The target was a bacterial polymerase nucleotidyl transferase domain-containing protein.

Target sequence: MAKRKVKAAIEFLERCLKEGGVTPSRIILFGSQAKGKATKESDIDVVIISEDFRNKDILQRAAMTKDAEVRTLKKFMIPLDIVTLTPEENNTSLITAYTQDADVVSAK

Starting nanobody, numbered sequentially along the chain like the target: EVQLVESGGGLVQPGGSLRLSCVGSGRDLGLYRTGWYRQAPGQEPEFLARISISGVTVYADSVKGRFTISRDLAKSTVYLQMDYLKPEDTAVYYCNARNVLLGEEAWGQGTQVTVSS

A model of the two together, with the target as the first chain:
Amino acid sequence: MAKRKVKAAIEFLERCLKEGGVTPSRIILFGSQAKGKATKESDIDVVIISEDFRNKDILQRAAMTKDAEVRTLKKFMIPLDIVTLTPEENNTSLITAYTQDADVVSAK
Amino acid sequence: EVQLVESGGGLVQPGGSLRLSCVGSGRDLGLYRTGWYRQAPGQEPEFLARISISGVTVYADSVKGRFTISRDLAKSTVYLQMDYLKPEDTAVYYCNARNVLLGEEAWGQGTQVTVSS
Repeated sequence: MAKRKVKAAIEFLERCLKEGGVTPSRIILFGSQAKGKATKESDIDVVIISEDFRNKDILQRAAMTKDAEVRTLKKFMIPLDIVTLTPEENNTSLITAYTQDADVVSAK
Repeated sequence: EVQLVESGGGLVQPGGSLRLSCVGSGRDLGLYRTGWYRQAPGQEPEFLARISISGVTVYADSVKGRFTISRDLAKSTVYLQMDYLKPEDTAVYYCNARNVLLGEEAWGQGTQVTVSS
């Protein structure tokens, strides 16, 4: 999967998120796409960090991002694996350790 | 870590239906992308279907239109409804749960599906 197509998909995802009322402070690419080891079955693994997820449980956050996920899948034909965090969760969680090798693809 | 247990396999005639269940425990199944794979003897595992954390489904072309993945997070269960079963659907079916940020990937023990007259 070409890096340019993955970048375009993430940029489109960000636009869709904003249209749906979610303003990401960061979108972090991780997993096999970030490490350059993507295969034909590889998803785009992303973490969406946003203040808009505060006081939202997992199902509420999933509802807030689902339209953007569907639209991006339809446009690019690349499945997404989305994790949602608040800035506070990102700074203090075990997840930070797993994203050490991640590429940051959205810096606002 | 999440633990997965599949059930619902068995012997069914061609054209029949089965519903597989995968019960998760240990962690909230809503944290995981979940899916179904199958493996026949001497073959590589085959992806069938998955459902993202947000509930978006993806299917392999070989089963699209016949198989349906769903979940009930309140029951900590992922389902595979299999309709219009064919002899080539005979395999062991496995449930999978994955969250790359947690560094977790779990598999169930498998449930046998046999399609034969």

All structures and binding effects described here were computed, and none was measured in a laboratory.

## Candidate 1: V58→I

The V58→I variant, altered in the binder's CDR2, was predicted to bind about as well as the starting sequence. The new isoleucine lay against target L73 and P79, but the starting nanobody could not be placed reliably on the target, so there were no earlier contacts to compare. The mutation was not kept.

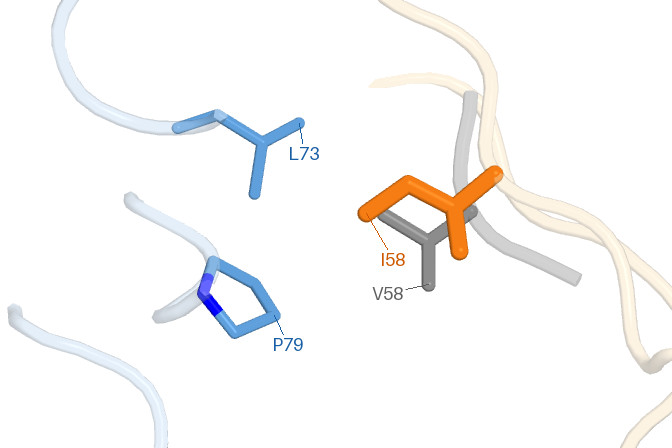
V58→I beside target L73 and P79, with the old side chain gray, the new one orange and target residues blue. Only one of the repeated predictions is pictured each time, with dashes for its possible hydrogen bonds; the discussion ignores those that don't recur across predictions.

## Candidate 2: G30→A

With G30→A in CDR1, predicted binding improved. Where the parent sequence had no dependable placement, the candidate set its new methyl group against I58 of a target helix. Alanine may have helped by adding nonpolar surface or by restricting a flexible loop. This candidate became the parent sequence.

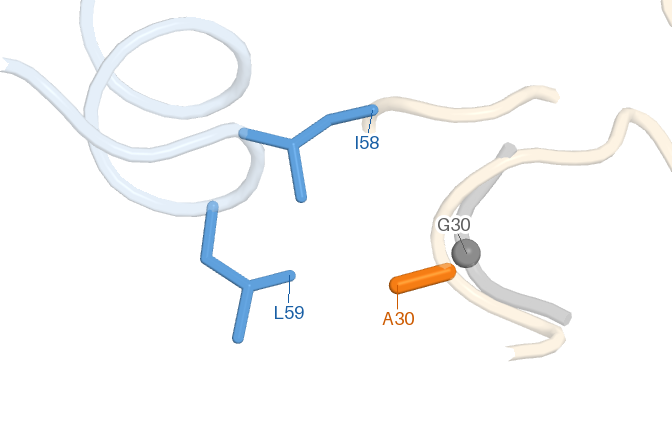
G30→A near target I58 and L59.

## Candidate 3: L101→T

The sequence containing L101→T in CDR3 bound more loosely in the prediction. Leucine had filled a hydrophobic patch formed by target F30, V83, L85 and I95, whereas threonine only grazed V83 and L85. Other contacts came and went, but the shorter, more polar side chain probably left this patch poorly covered. Leucine stayed.

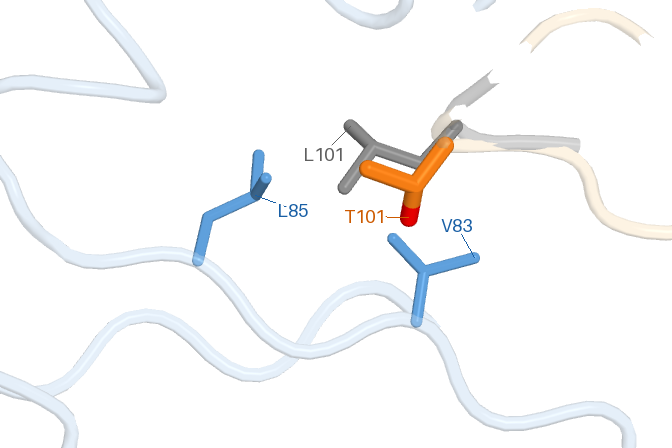
L101→T near target V83 and L85, with the old binder laid onto the new pose.

## Candidate 4: S54→A

The mutation S54→A in CDR2 tightened the binder's computed grip. Both residues rested against the target helix at A62 and K66, but alanine gave up serine's hydrogen bond to E69. Binder R33 and R50 also lost some packing. The contacts did not explain the gain, although burying a methyl group may have cost less than burying a hydroxyl. A54 was carried forward.

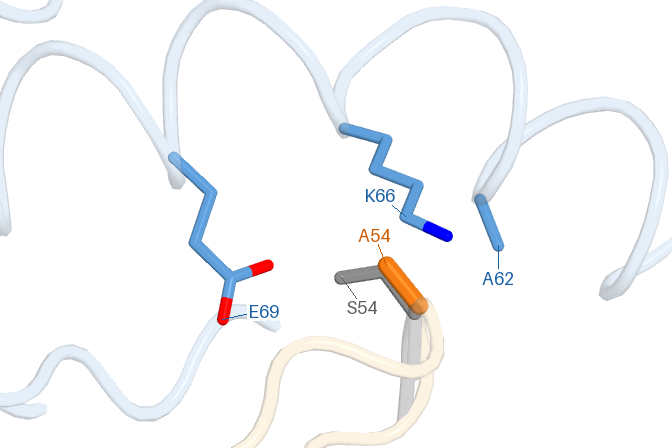
S54→A beside target A62, K66 and E69.

## Candidate 5: R50→L

Compared with the parent sequence, R50→L in CDR2 was predicted to reduce affinity. Arginine had formed a salt bridge with target D43 and a hydrogen bond to the backbone of L80. Leucine could do neither and merely brushed P79. Binder R98 took up a bridge to D43, apparently without making good the loss, and R50 was retained.

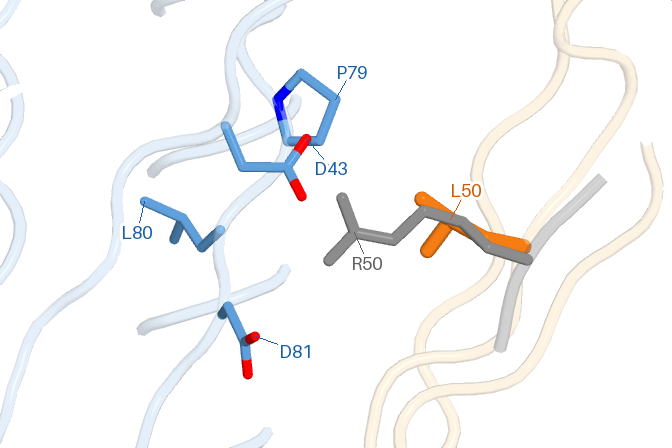
R50→L among target D43, P79, L80 and D81.

## Candidate 6: T34→N and V100→I

The variant with T34→N in CDR1 and V100→I in CDR3 was expected to bind better. Position 34 made no lasting target contact as either residue. Valine 100 had touched target F30, and isoleucine also reached D45 and V83, while binder L31 lost contact with target I58. The wider coverage was a plausible cause, though neither mutation was tested alone. Both entered the parent sequence.

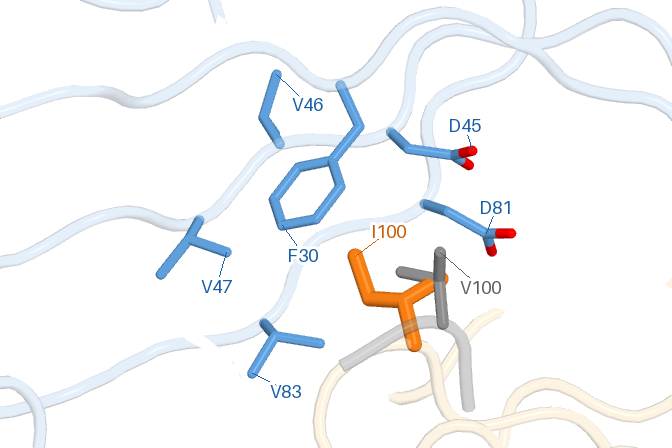
V100→I near target F30, D45, D81 and V83.

## Candidate 7: A54→T

With A54→T, predicted binding suffered greatly. Alanine had fitted against target A62 and K66, but with threonine the complex no longer had a reliable arrangement. Since alanine had also outperformed serine, this spot on the helix seemed to prefer a very small, nonpolar side chain, with little room for a branched one. The mutation was discarded.

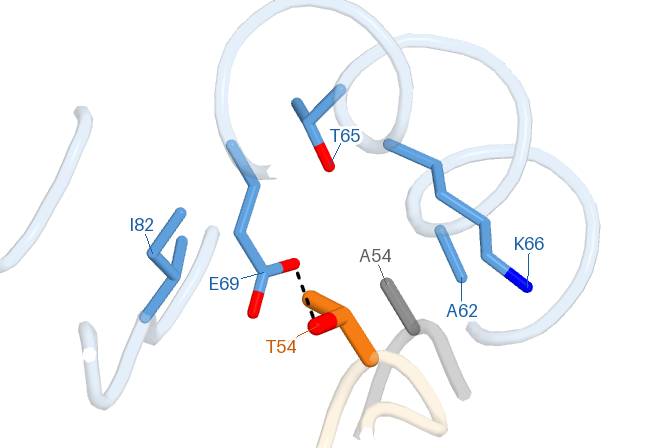
A54→T near target A62, T65, K66 and E69.

## Candidate 8: G103→R and E105→D

The sequence containing G103→R and E105→D, both in CDR3, was modelled as binding more tightly. Neither original residue had engaged the target steadily, nor did D105. R103, however, lay along target F30 and G31 and formed a salt bridge with D45.

The surrounding contacts rearranged. Binder R98 released target D45 and D81, and binder I100 left F30. Binder R50 gained a bridge to D81, A54 gained a backbone hydrogen bond to target K66, and L31 returned to target I58. The new arginine was the likelier contributor, but the pair was tested, and carried forward, together.

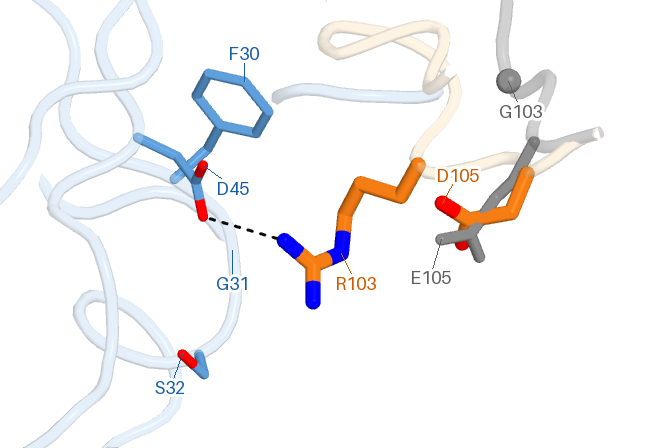
G103→R and E105→D with target F30, G31, S32 and D45, the old binder laid onto the new pose.

## Candidate 9: L31→F and V56→I

Together, L31→F in CDR1 and V56→I in CDR2 greatly loosened the predicted grip. Position 31 still met target I58, and position 56 still met K66, E69 and V70, so the contacts offered no explanation. Both side chains had grown, and either might have crowded a close fit. Neither was kept.

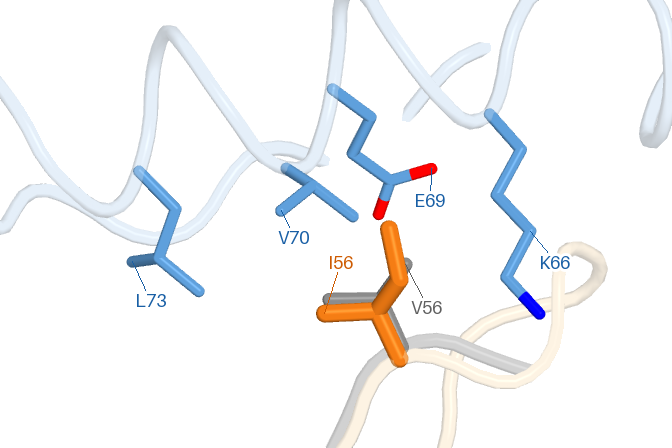
V56→I beside target K66, E69, V70 and L73.

## Candidate 10: V56→L

The single mutation V56→L was predicted to reduce affinity sharply. Valine had nestled against target K66, E69 and V70. Leucine kept E69 but exchanged the others for target L73, and binder R50 lost its hydrogen bond to the L80 backbone. As with isoleucine, the larger side chain may have fitted the helix less well than valine, which remained.

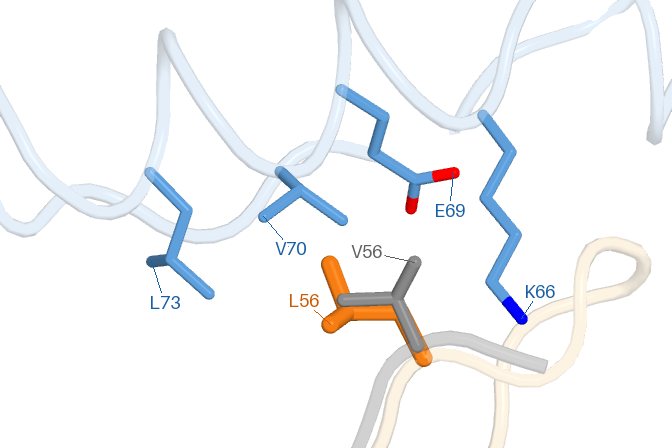
V56→L beside target K66, E69, V70 and L73.

## Candidate 11: R103→V

The R103→V variant was computed to bind worse than the parent sequence. Valine lost the packing against target F30 and G31 and the salt bridge to D45, making only glancing contact with S32 and Q33. It apparently lacked both the reach and the charge that this site favored, and arginine stayed.

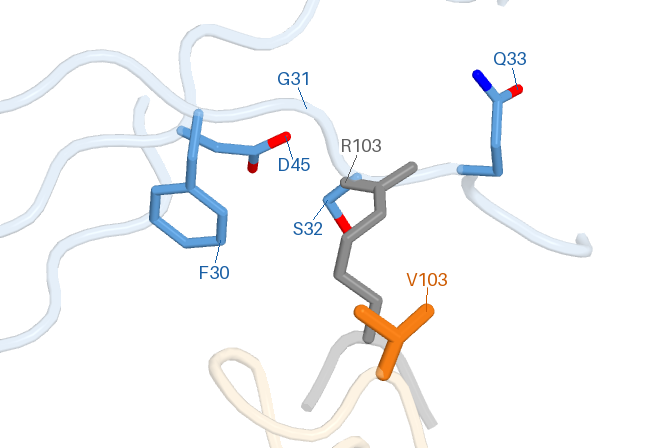
R103→V among target F30, G31, S32, Q33 and D45.

## Candidate 12: R98→S

With R98→S in CDR3, predicted binding fell steeply. Neither residue held a steady target contact, but the effects spread. Binder R50 lost its bridge to D81, A54 lost its backbone bond to K66, and the binder's framework L73 left target L59. New packing of binder I100 on target F30 and binder R103 on target Y98 did not compensate. R98, which was retained, may have supported the loop's shape or supplied positive charge near the target's aspartates.

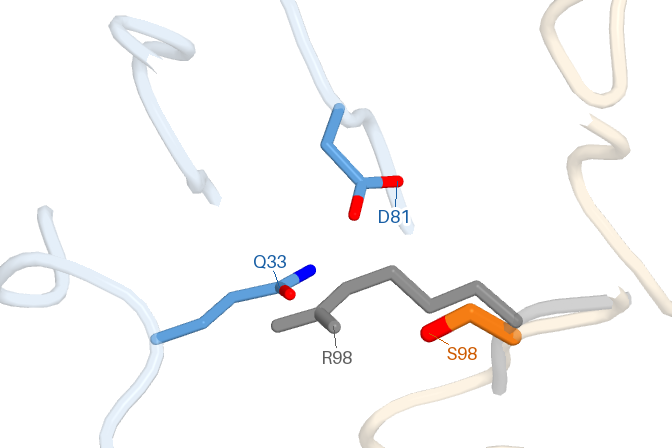
R98→S near target Q33 and D81.

## Candidate 13: A54→T and V58→F

The sequence containing A54→T and V58→F was expected to bind far more loosely. In the parent sequence, A54 had met target A62 and K66, and V58 had covered target L73 and P79. The candidate could not be positioned with confidence. A54→T had been similarly disruptive alone, so little could be learned about phenylalanine at 58. Both were dropped.

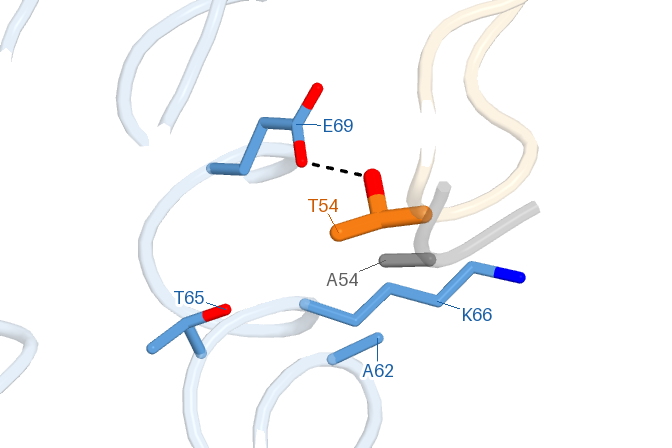
A54→T near target A62, T65, K66 and E69.

## Candidate 14: S52→A and R103→Y

Combining S52→A in CDR2 with R103→Y greatly weakened the modelled grip. Alanine could not keep serine's hydrogen bond to target E69. Tyrosine preserved the contact with target F30 and G31 and lay against D45, but offered it a neutral hydrogen bond in place of a salt bridge. Binder A54 also lost its backbone bond to K66. Either mutation could have contributed, and neither was kept.

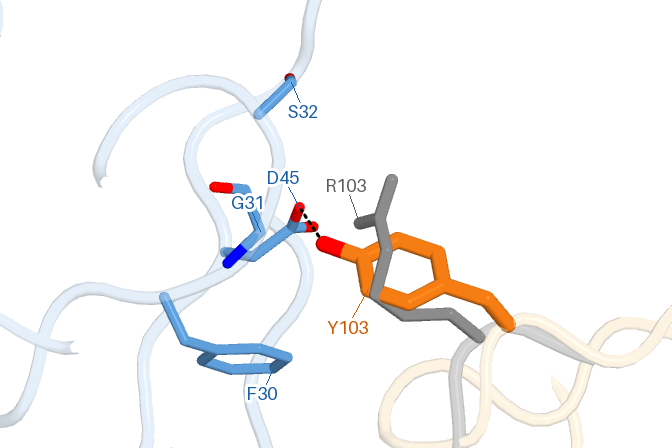
R103→Y among target F30, G31, S32 and D45.

## Candidate 15: L31→T and L101→R

The pair L31→T and L101→R was predicted to lower affinity greatly. Threonine still touched target I58, but arginine abandoned leucine's contacts with target V83 and I95 for L85. The binder shifted: its R50 lost D81 and the L80 backbone, and its L102 left target Y98, while its R98 bridged to D45 and D81. A charge on the hydrophobic patch was the likelier cause, consistent with L101→T, though it was not isolated. Both leucines stayed.

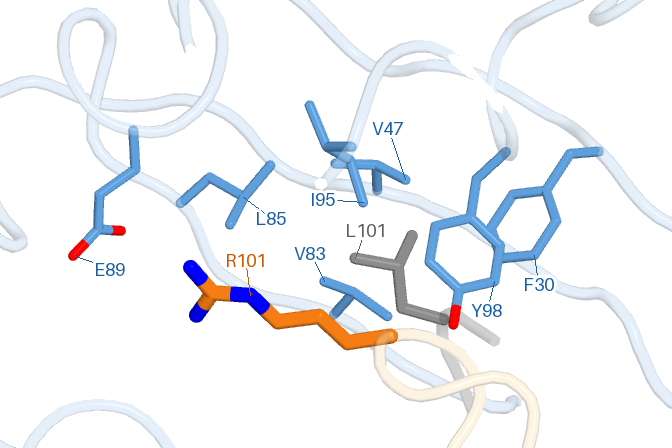
L101→R near target F30, V83, L85, I95 and Y98.

## Candidate 16: R103→F

The R103→F variant bound worse in the prediction. Phenylalanine covered target F30 and G31 as arginine had, and touched D45, but could form no salt bridge. Taken with the valine and tyrosine candidates, this suggested that bulk was insufficient and that the positive charge mattered. Arginine was again retained.

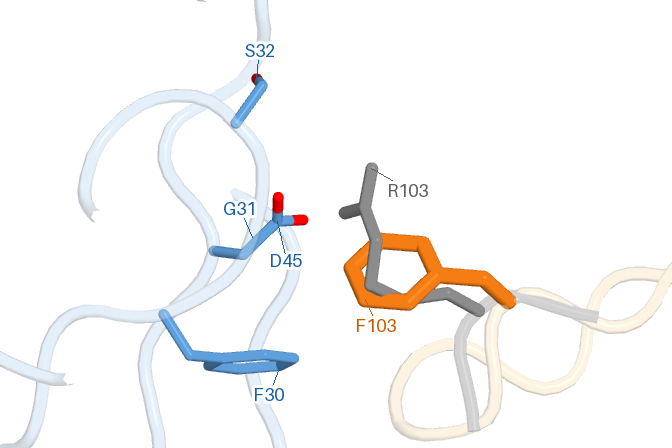
R103→F among target F30, G31, S32 and D45.

## Candidate 17: G55→A

With G55→A in CDR2, predicted binding was essentially unaffected. Glycine and alanine each only skimmed target K66, so the added methyl group seemed to find nothing to fill and nothing to obstruct. The parent sequence kept its glycine.

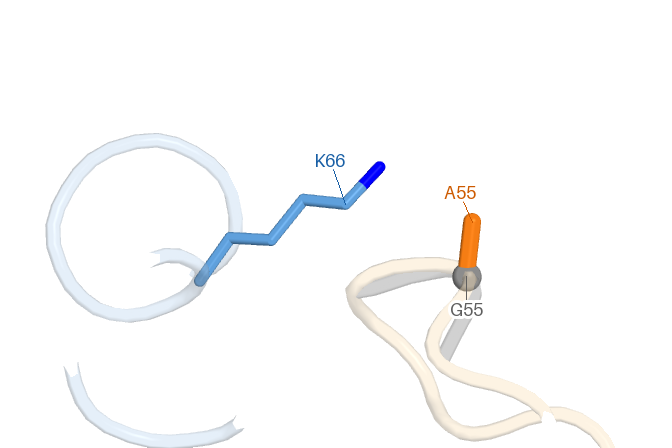
G55→A beside target K66.

## Candidate 18: R50→N and I100→N

The sequence containing R50→N and I100→N was computed to bind far more loosely. N50 lost arginine's links to target D43, D81 and L80. N100 traded packing against D81 and V83 for contact and a hydrogen bond with D45. The binder shifted, its R103 losing target F30 and D45 and its A54 losing the bond to K66. Short, neutral amides seemed poor substitutes for a charged anchor and a hydrophobic contact, although their effects could not be separated. Both were discarded.

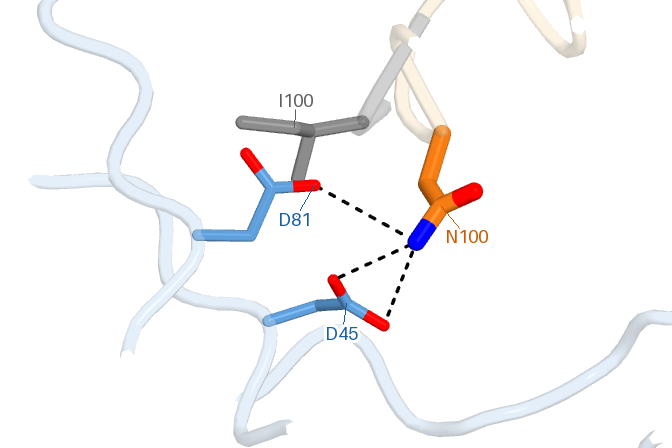
I100→N near target D45 and D81, with the old binder laid onto the new pose.

## Candidate 19: R50→K and S52→N

The mutations R50→K and S52→N loosened the predicted grip. Asparagine preserved the hydrogen bond to target E69. Lysine kept the bridge to D43 but lost D81 and the L80 backbone, and binder R103 slipped off target F30. Arginine's broad guanidinium group can engage several partners at once, which probably made it the better fit, though S52→N may have contributed. Neither was adopted.

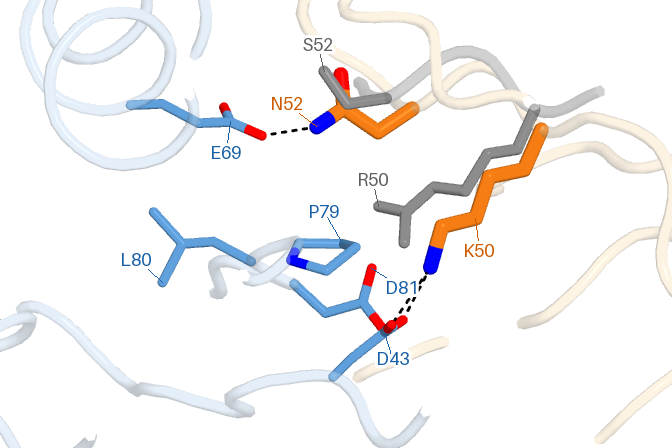
R50→K and S52→N among target D43, E69, P79, L80 and D81.

## The resulting design

The best design was candidate 8, carrying G30→A, T34→N, S54→A, V100→I, G103→R and E105→D. It was predicted to bind far better than the starting nanobody, with a confidently modelled interface.

Final sequence: EVQLVESGGGLVQPGGSLRLSCVGSGRDLALYRNGWYRQAPGQEPEFLARISIAGVTVYADSVKGRFTISRDLAKSTVYLQMDYLKPEDTAVYYCNARNILLREDAWGQGTQVTVSS

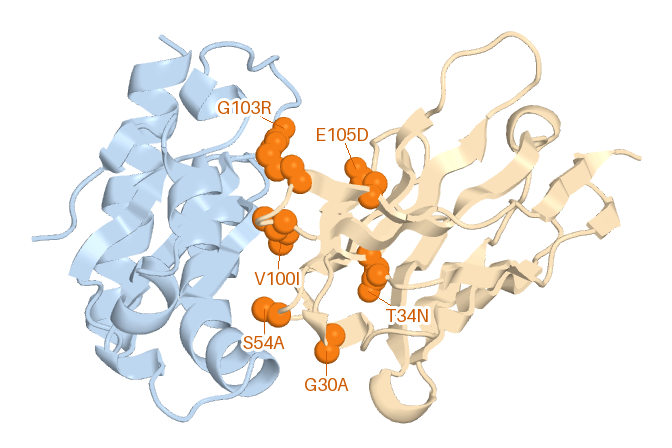
The final complex, with the target pale blue, the binder pale orange and side chains that differ from the start as orange spheres.

The predictions favored arginines facing the target's acidic cluster. Binder R33 and R50 both bridged to D43 and D81, R50 also held the L80 backbone, and R103 paired with D45 while covering F30 and G31. Binder R98 was worth keeping even without a steady contact. Beside these charges, the predictions favored aliphatic side chains in CDR3: I100 against target D81 and V83, L101 against V83 and I95, and L102 against Y98.

Along the target's helical surface, small or medium side chains were preferred. Binder A54 fitted A62 and K66, V56 met K66, E69 and V70, and S52 supplied a hydrogen bond to E69. Binder V58 covered target L73 and P79, binder L31 met target I58, and the binder's A30 and framework L73 met target L59.

The changes to avoid, according to these predictions, were enlarging binder position 54 or 56, placing polar or charged residues at 101, and replacing the arginines at 50, 98 or 103.